# A helix and a strand against a NUDIX domain

The starting design was a 74-residue minibinder, set against a NUDIX domain-containing protein from Haliscomenobacteraceae.

Target sequence: MFISLKRFYLSTIGQWLPTDIFAYRYPVSVKGVCFLEGKLILVRDERGQWDLPGGKLKKGERLDVCLFREMEEELGIAVRVEKLLDATLRRIEDQVDVLVLLYQCATQCPLAHLRLSSENFAIGFFDPSELDALGLPSPYLEAIKRLDV

Starting design: DDDDDDVLLSFIRSALRSVDEGQKKGVDKPSIIEVVKGPVTAFLIINDDGYFDIIITFDDDDDDDDDYIVVVFF

Folding the sequences together gives this model.
């Protein structure tokens, strides 16, 4: 209700509307940048592509809760969600743009406790110097480089 | 389209940094964040369905020395 009233305000009280109004709607995905023993945790999909662990925001879900849940599901670890590193758009498959939110997160879980979920085909641990060769999107690499690791 | 994406992302980043700062201090999750810079006003609408909406308007604004102005609605 509160959101609907504010949208109504934006669409109607702009009675002298600016010359251009642009409206965008994106599904949200939250991904974690998590280092364990100095190495970045990545997951590998069925096509062999490396990606940051994370997933889609569910209805009613807070951003930090989403990332916590996804890290447990994909890696079997509990993380502490820290700061937002970046927001970027990623075109998936044909026509869907997804708003990807990159968060720094941390865990105290030992390496031996990580487990691969059925959704992923591998877990990988990479030194920051190895990341450029993995095919990660440039915005991910830029966000990771800004970390003081 | 490409220039619009760059503007869009800059406003989204500004809005989400303010949300991130608020969450560290235990402030409630906002529903709408207004970001103003120069003649541009953007509204980031945090829906309860796993989507965000962003509305960008161009407005006649005389505040040209602008850092981002962020207004949060709960």
């Amino acid at each position: 209700m509160f959101i609907s009233l504010k949208r109504f305000y934006l669409s109607t009280i702009g009675q002298w509307l600016p010359t251009d109004i642009f409206a965008y709607r994106y599904p949200v995905s939250v991904k974690g940048v998590c280092f364990l023993e100095g190495k970045l945790i990545l997951v590998r999909d069925e096509r062999g592509q490396w990606d940051l662990p994370g997933g889609k925001l569910k209805k009613g879900e807070r951003l930090d809760v989403c990332l916590f849940r996804e890290m447990e599901e994909e890696l079997g670890i509990a993380v502490r969600v820290e700061k937002l590193l970046d927001a970027t758009l990623r075109r998936i498959e044909d026509q869907v743009d997804v708003l990807v939110l990159l968060y720094q997160c941390a865990t105290q879980c030992p390496l031996a406790h990580l487990r691969l979920s059925s959704e992923n085909f591998a877990i990988g641990f990479f030194d920051p110097s190895e990341l450029d060769a993995l095919g990660l999107p440039s915005p991910y690499l830029e966000a990771i480089k800004r970390l003081d690791v | 389209d490409d220039d619009d994406d760059d503007v869009l992302l800059s406003f989204i980043r500004s809005a989400l940094r303010s949300v991130d700062e608020g969450q560290k201090k235990g402030v409630d999750k906002p529903s709408i964040i207004e970001v103003v810079k120069g003649p541009v006003t953007a509204f980031l609408i945090i829906n309860d369905d796993g989507y965000f909406d962003i509305i960008i308007t161009f407005d006649d604004d005389d505040d040209d020395d602008d850092d981002y102005i962020v207004v949060v609605f709960f």

All structures and binding effects described here were computed, by modelling each interface and scoring it, and none was measured.

The binder's third strand ran alongside a target strand, with binder residues 50, 52, 54, 56 and 58 making backbone hydrogen bonds to target Val28, Tyr26, Tyr24, Phe22 and Asp20, respectively. Its first helix laid Leu8, Leu9, Ile12 and Leu16 on a largely hydrophobic target surface, while its Arg13 formed a salt bridge with target Asp86.

Each variant was compared with the template, the best design up to that point. Replacements always refer to the binder.

## The paired strand

Changing isoleucine 54 to valine and isoleucine 55 to tyrosine gave a predicted loss. Binder Ile54 had packed against target Tyr26, whereas Ile55 only grazed target Leu10, Ile21, Phe22 and Ala23. The variant could not be placed reliably, and this pair alone could not show whether the shorter side chain or the bulkier one was responsible.

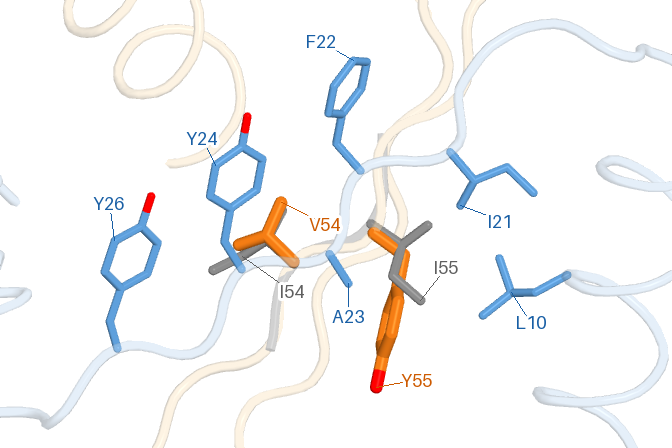
Isoleucine 54 to valine and isoleucine 55 to tyrosine near target Phe22, Ala23, Tyr24 and Tyr26, with old side chains gray, new ones orange and target residues blue. Dashes in these pictures mark polar contacts in a single prediction; some don't hold up in repeat predictions, and the text doesn't count them.

With phenylalanine 52 to tyrosine and aspartate 53 to glutamate, the design underperformed in silico. Binder Phe52 had rested among target Val28, Leu63, Leu99 and Leu101, and Asp53 had formed salt bridges with target Arg7 and Arg25. No dependable pose emerged. A hydroxyl in hydrophobic surroundings or a displaced carboxylate could each have been costly.

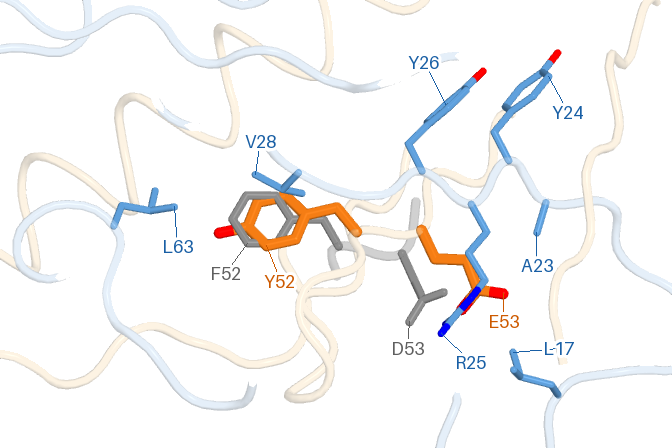
Phenylalanine 52 to tyrosine and aspartate 53 to glutamate, with target Arg25, Tyr26, Val28 and Leu63.

Isoleucine 54 to valine, paired with phenylalanine 73 to leucine, left the score essentially unchanged. Binder Val54 kept the backbone bond to target Tyr24 and the packing on Tyr26, and binder Ile55 now touched target Ala23. Position 73 made no lasting contact in either form. Valine thus seemed tolerable, pointing to tyrosine 55 as the likelier problem in the first variant. The starting design remained the template.

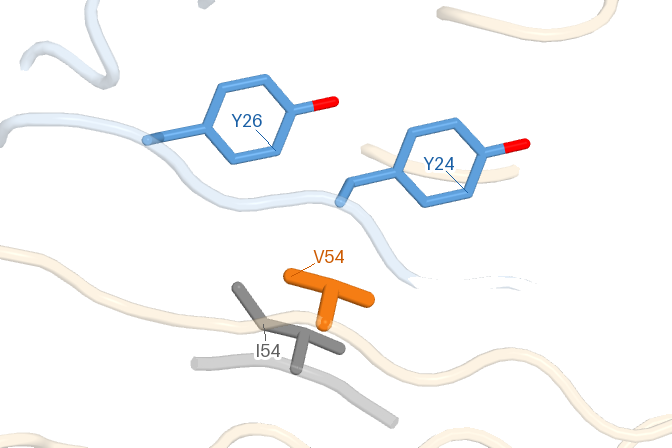
Isoleucine 54 to valine beside target Tyr24 and Tyr26.

## The helix face and the strand's near end

The variant with isoleucine 12 to leucine and glycine 50 to serine was inferior by the score. Binder Ile12 had leaned on target Leu99, and Gly50 had bonded to the backbone of target Val28. The new pose was too uncertain to interpret, leaving reshaped helix packing and an added side chain on the strand as possible causes.

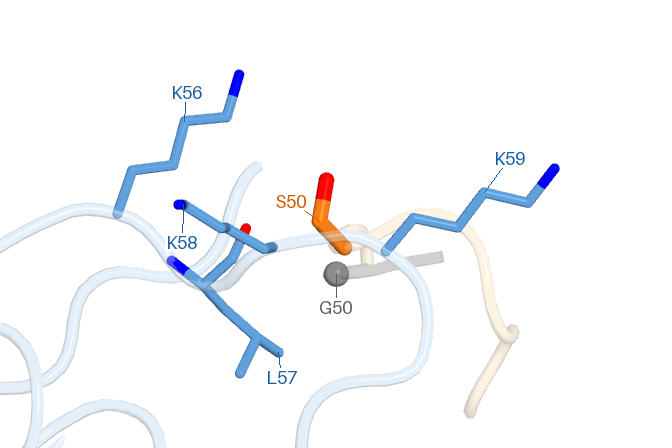
Glycine 50 to serine, with target Lys56, Leu57, Lys58 and Lys59.

Leucine 9 to glutamine produced a predicted loss. The leucine had packed against target Thr88, and the glutamine variant had no trustworthy placement. A polar amide was presumably a poor substitute for hydrocarbon on this face of the helix.

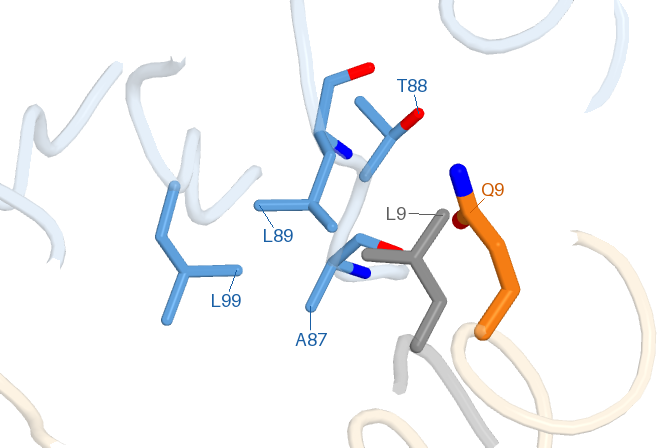
Leucine 9 to glutamine near target Ala87, Thr88, Leu89 and Leu99.

Phenylalanine 52 to leucine scored about level with the template. The leucine kept the backbone bond to target Tyr26 but, of the ring's packing partners, retained only Leu99. As the pose shifted, binder Asn47 reached target Leu57, Gly60 and Glu61, while binder Asp20 and Asp48 lost their hydrogen bonds to target Leu84 and Gly60. These changes may have cancelled out, and the replacement was not adopted.

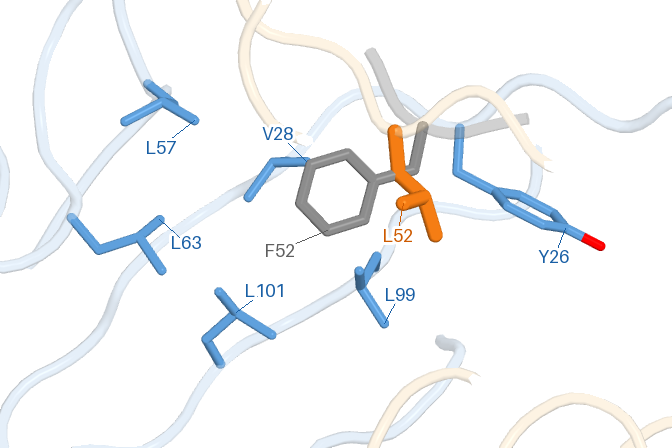
Phenylalanine 52 to leucine among target Tyr26, Val28, Leu63, Leu99 and Leu101.

Leucine 9 to alanine underperformed in silico. No reliable pose showed what became of the contact with target Thr88. Since alanine is nonpolar but small, the position appeared to need reach as well as hydrophobicity.

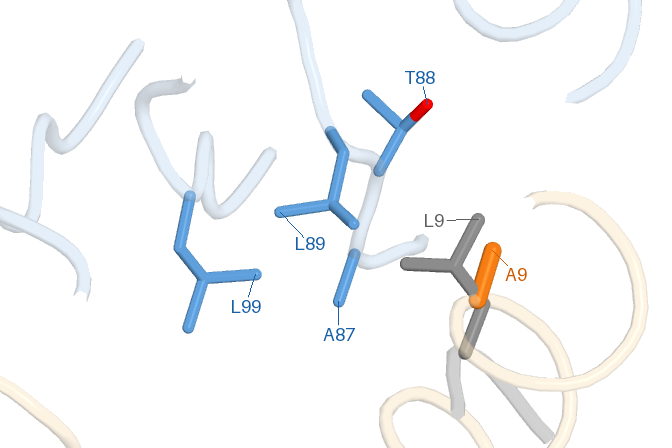
Leucine 9 to alanine, with target Ala87, Thr88, Leu89 and Leu99.

## The loop and strand along target residues 21 to 28

Aspartate 49 to alanine together with tyrosine 51 to isoleucine brought a large predicted loss. Binder Asp49 had formed a salt bridge with target Arg25, and Tyr51 had covered target Arg25, Tyr26 and Pro27. The variant, which could not be docked with confidence, lacked both the charge and the ring, so their costs could not be separated.

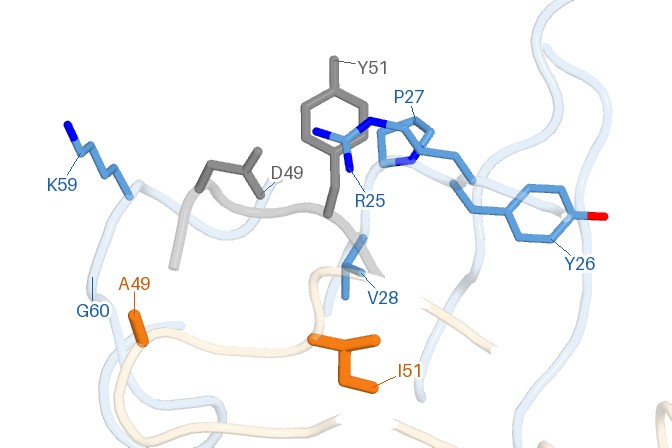
Aspartate 49 to alanine and tyrosine 51 to isoleucine, laid onto the earlier design's pose near target Arg25, Tyr26 and Pro27.

Glycine 50 to leucine was far inferior by the score. The glycine had bonded to target Val28 through its backbone, and the leucine variant found no settled position. As perhaps with serine, a side chain here may have crowded the target or restricted a backbone shape that glycine adopts easily.

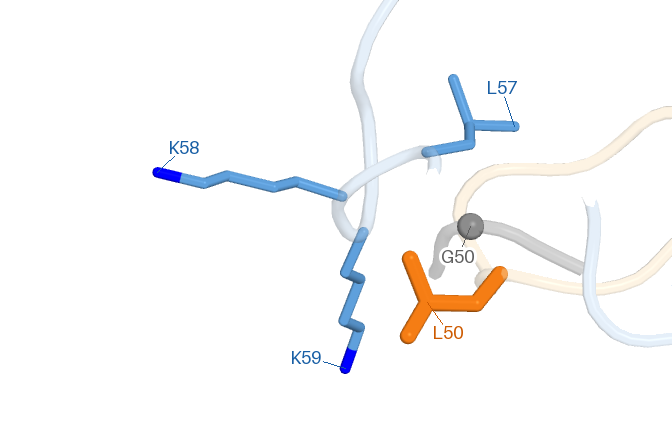
Glycine 50 to leucine beside target Leu57, Lys58 and Lys59.

A large predicted loss followed tyrosine 51 to lysine. The modelled placement was unreliable, but lysine offered no flat ring for target Arg25, Tyr26 and Pro27. Its positive charge may also have been unwelcome beside the arginine.

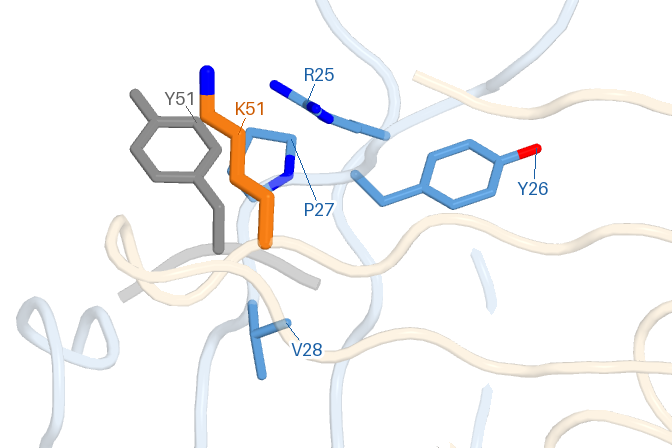
Tyrosine 51 to lysine, with target Arg25, Tyr26, Pro27 and Val28.

Combining phenylalanine 52 to glutamine with threonine 57 to valine made the design underperform badly in silico. Binder Thr57 had packed on target Ile21, a contact that valine might be expected to preserve. An amide in the hydrophobic site of binder Phe52 was therefore the stronger suspect, although neither change was isolated and the pose was unresolved.

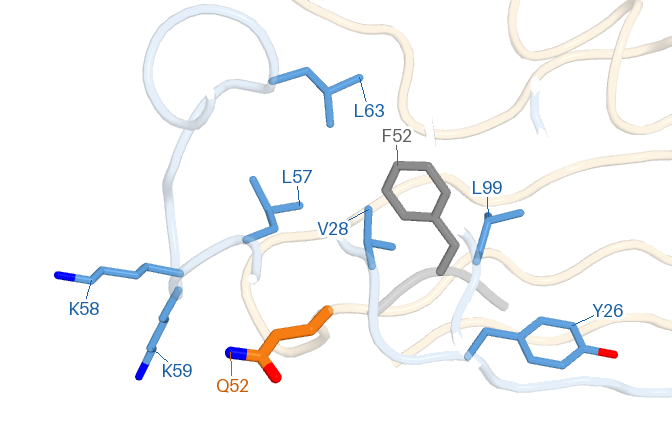
Phenylalanine 52 to glutamine, laid onto the earlier design's pose among target Tyr26, Val28, Leu63 and Leu99.

Phenylalanine 52 to tyrosine plus isoleucine 54 to tyrosine was much inferior by the score. Both original side chains had lain on the hydrophobic side of the paired strands, and the variant yielded no credible arrangement. The two hydroxyls, or the extra bulk near target Tyr26, may have been hard to accommodate.

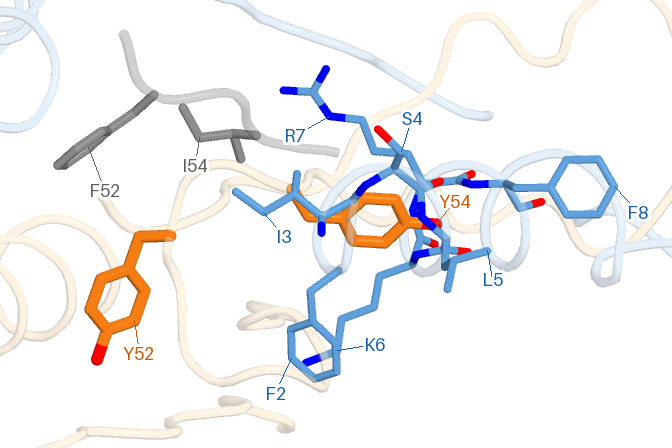
Phenylalanine 52 to tyrosine and isoleucine 54 to tyrosine, laid onto the earlier design's pose, with target residues Phe2 through Phe8.

Isoleucine 54 to serine caused a large predicted loss. The isoleucine had packed on target Tyr26, and with serine the binder's position became uncertain. Given that valine had been tolerated, the site seemed to prefer a branched hydrophobic residue, which suits both a strand and an aromatic neighbour.

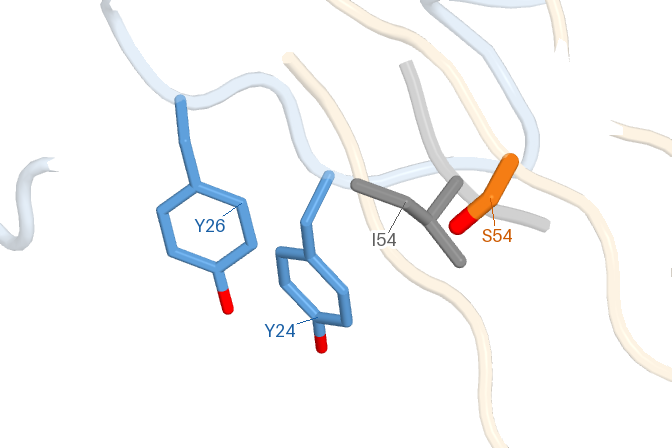
Isoleucine 54 to serine next to target Tyr24 and Tyr26.

## The second strand and the third strand's far end

Isoleucine 46 to leucine outperformed the template in silico. The isoleucine had made no persistent target contact, whereas the leucine packed against target Leu57 and Leu63, perhaps because it branches farther from the backbone. The pose shifted, and binder Gln23 gained hydrogen bonds to target Arg62 and Leu63. Binder Leu16 and Asp20 lost touch with target Leu84, as did binder Phe52 with target Val28. This variant became the template.

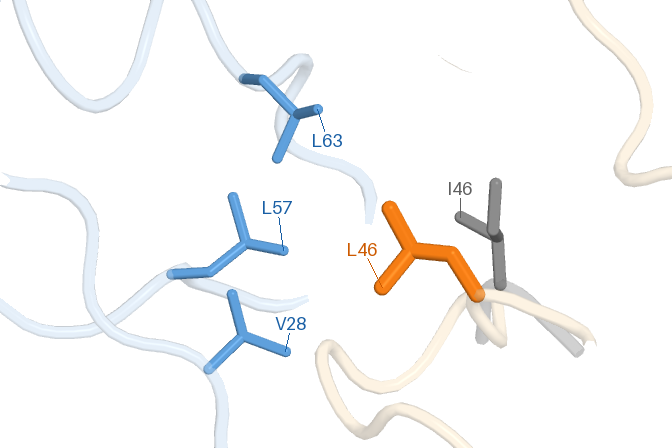
Isoleucine 46 to leucine, with target Val28, Leu57 and Leu63.

Isoleucine 56 to leucine gave a predicted gain. Both residues bonded to the backbone of target Phe22 and packed on Tyr24, so the local contacts did not explain it. The pose moved again, however, bringing binder Leu8 against target Tyr24, which suggested a better fit of helix and strand around that ring. Leu56 joined Leu46 in the template.

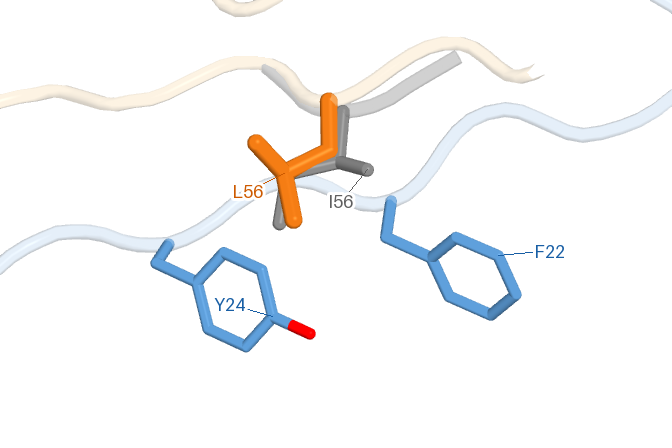
Isoleucine 56 to leucine beside target Phe22 and Tyr24.

## Around target Tyr26, Leu99 and Thr88

On this template, phenylalanine 52 to leucine was far inferior by the score. Either residue bonded to target Tyr26 and packed on Leu99. The differences lay in the helix, where binder Asp20 lost its hydrogen bond and packing with target Tyr103, and Gln23 lost its bond to target Leu63. The same replacement had been neutral earlier, so its effect apparently depended on the surrounding packing.

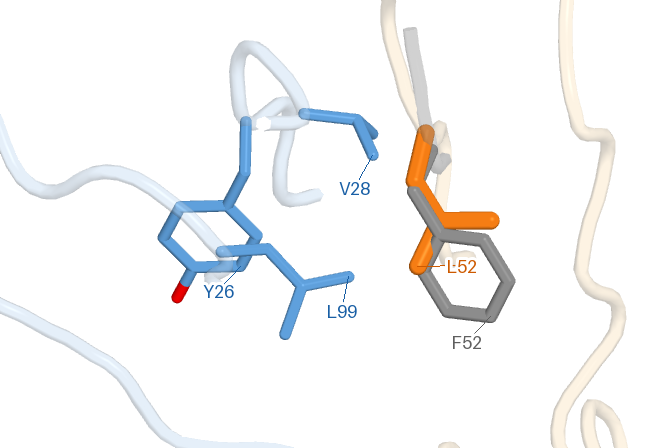
Phenylalanine 52 to leucine, with target Tyr26, Val28 and Leu99.

Tyrosine 51 to leucine underperformed in silico. The leucine still touched target Arg25 and Pro27 but no longer Tyr26, and in the shifted pose binder Asp49 lost its salt bridge to Arg25. Together with the lysine result, this suggested that the broad ring supplied something that aliphatic chains did not.

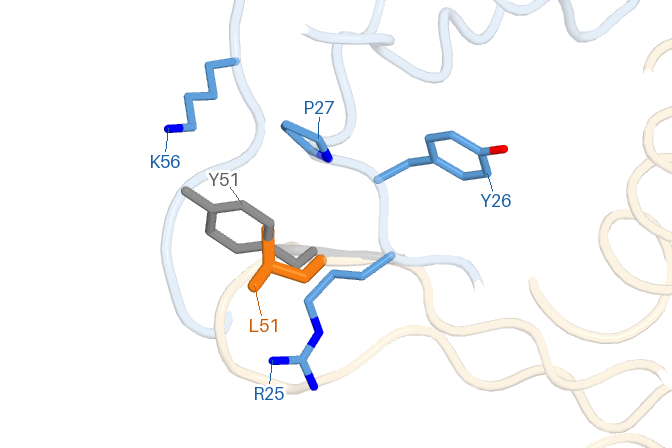
Tyrosine 51 to leucine near target Arg25, Tyr26, Pro27 and Lys56.

Leucine 16 to methionine with phenylalanine 52 to leucine was superior by the score. Binder Leu16 had packed on target Leu101, and the longer, flexible methionine reached Leu99 as well. Position 52 kept its contacts. Because Leu52 alone had fared so poorly on the same template, methionine appeared to compensate, possibly by filling space the ring had vacated. Methionine was never tested alone, and both replacements were carried forward.

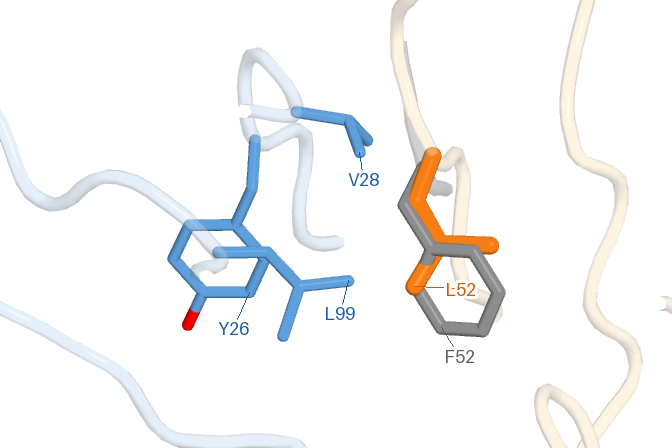
Phenylalanine 52 to leucine against target Tyr26, Val28 and Leu99.

Leucine 9 to glutamine, made on the updated template, resulted in a large predicted loss. The leucine had packed on target Thr88 and Leu89. Glutamine kept the former contact and exchanged the latter for a hydrogen bond to the Leu89 backbone. Binder Ile12 moved from target Leu99 to Ala87, Leu8 lost target Tyr24 and Tyr26, and Thr57 gained target Ile21. The new contacts seemingly could not make up for the disturbed helix packing.

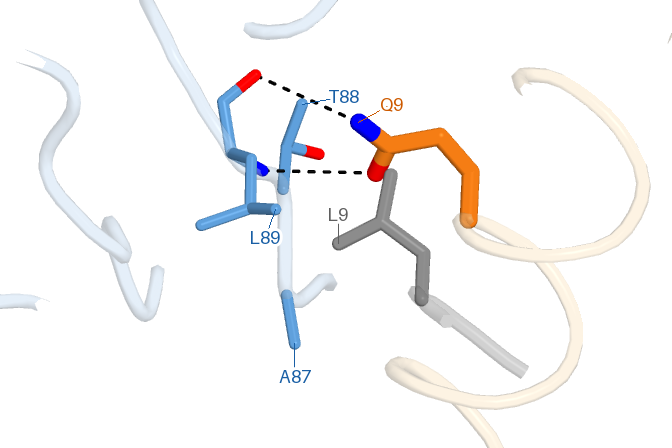
Leucine 9 to glutamine beside target Ala87, Thr88 and Leu89.

## The whole interface

The best design carried leucine 16 to methionine, isoleucine 46 to leucine, phenylalanine 52 to leucine and isoleucine 56 to leucine. It far outperformed the starting design in silico, and its interface was predicted with confidence.

Final design: DDDDDDVLLSFIRSAMRSVDEGQKKGVDKPSIIEVVKGPVTAFLILNDDGYLDIILTFDDDDDDDDDYIVVVFF

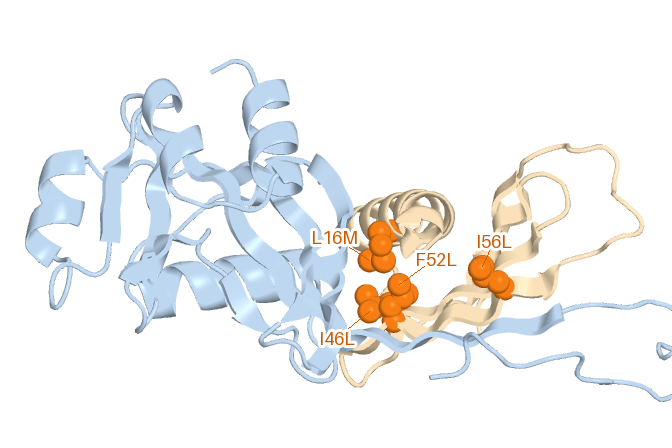
The final complex, with the target pale blue, the binder pale orange and side chains that differ from the start as orange spheres.

The predictions favored a binder strand paired along target Asp20 to Val28, with glycine at binder position 50, tyrosine at 51, a branched hydrophobic residue at 54 and leucine at 56. They also favored leucine at 46, reaching target Leu57 and Leu63, and leucine at 9, against target Thr88 and Leu89. Binder position 52 suited a hydrophobic residue facing target Leu99, with leucine a predicted gain only alongside methionine 16. The best model retained salt bridges from binder Asp49 and Asp53 to target Arg25, and from binder Arg13 to target Asp86, although none of those binder residues was tested alone.

The predictions argued against polar or very small residues at binder positions 9 and 54, a side chain at 50, and loss of the ring at 51. Less certainly, they disfavored polar groups at 52 and tyrosine at 55. Every predicted gain came from exchanging hydrophobic side chains for others of a different shape, with the strand pairing preserved.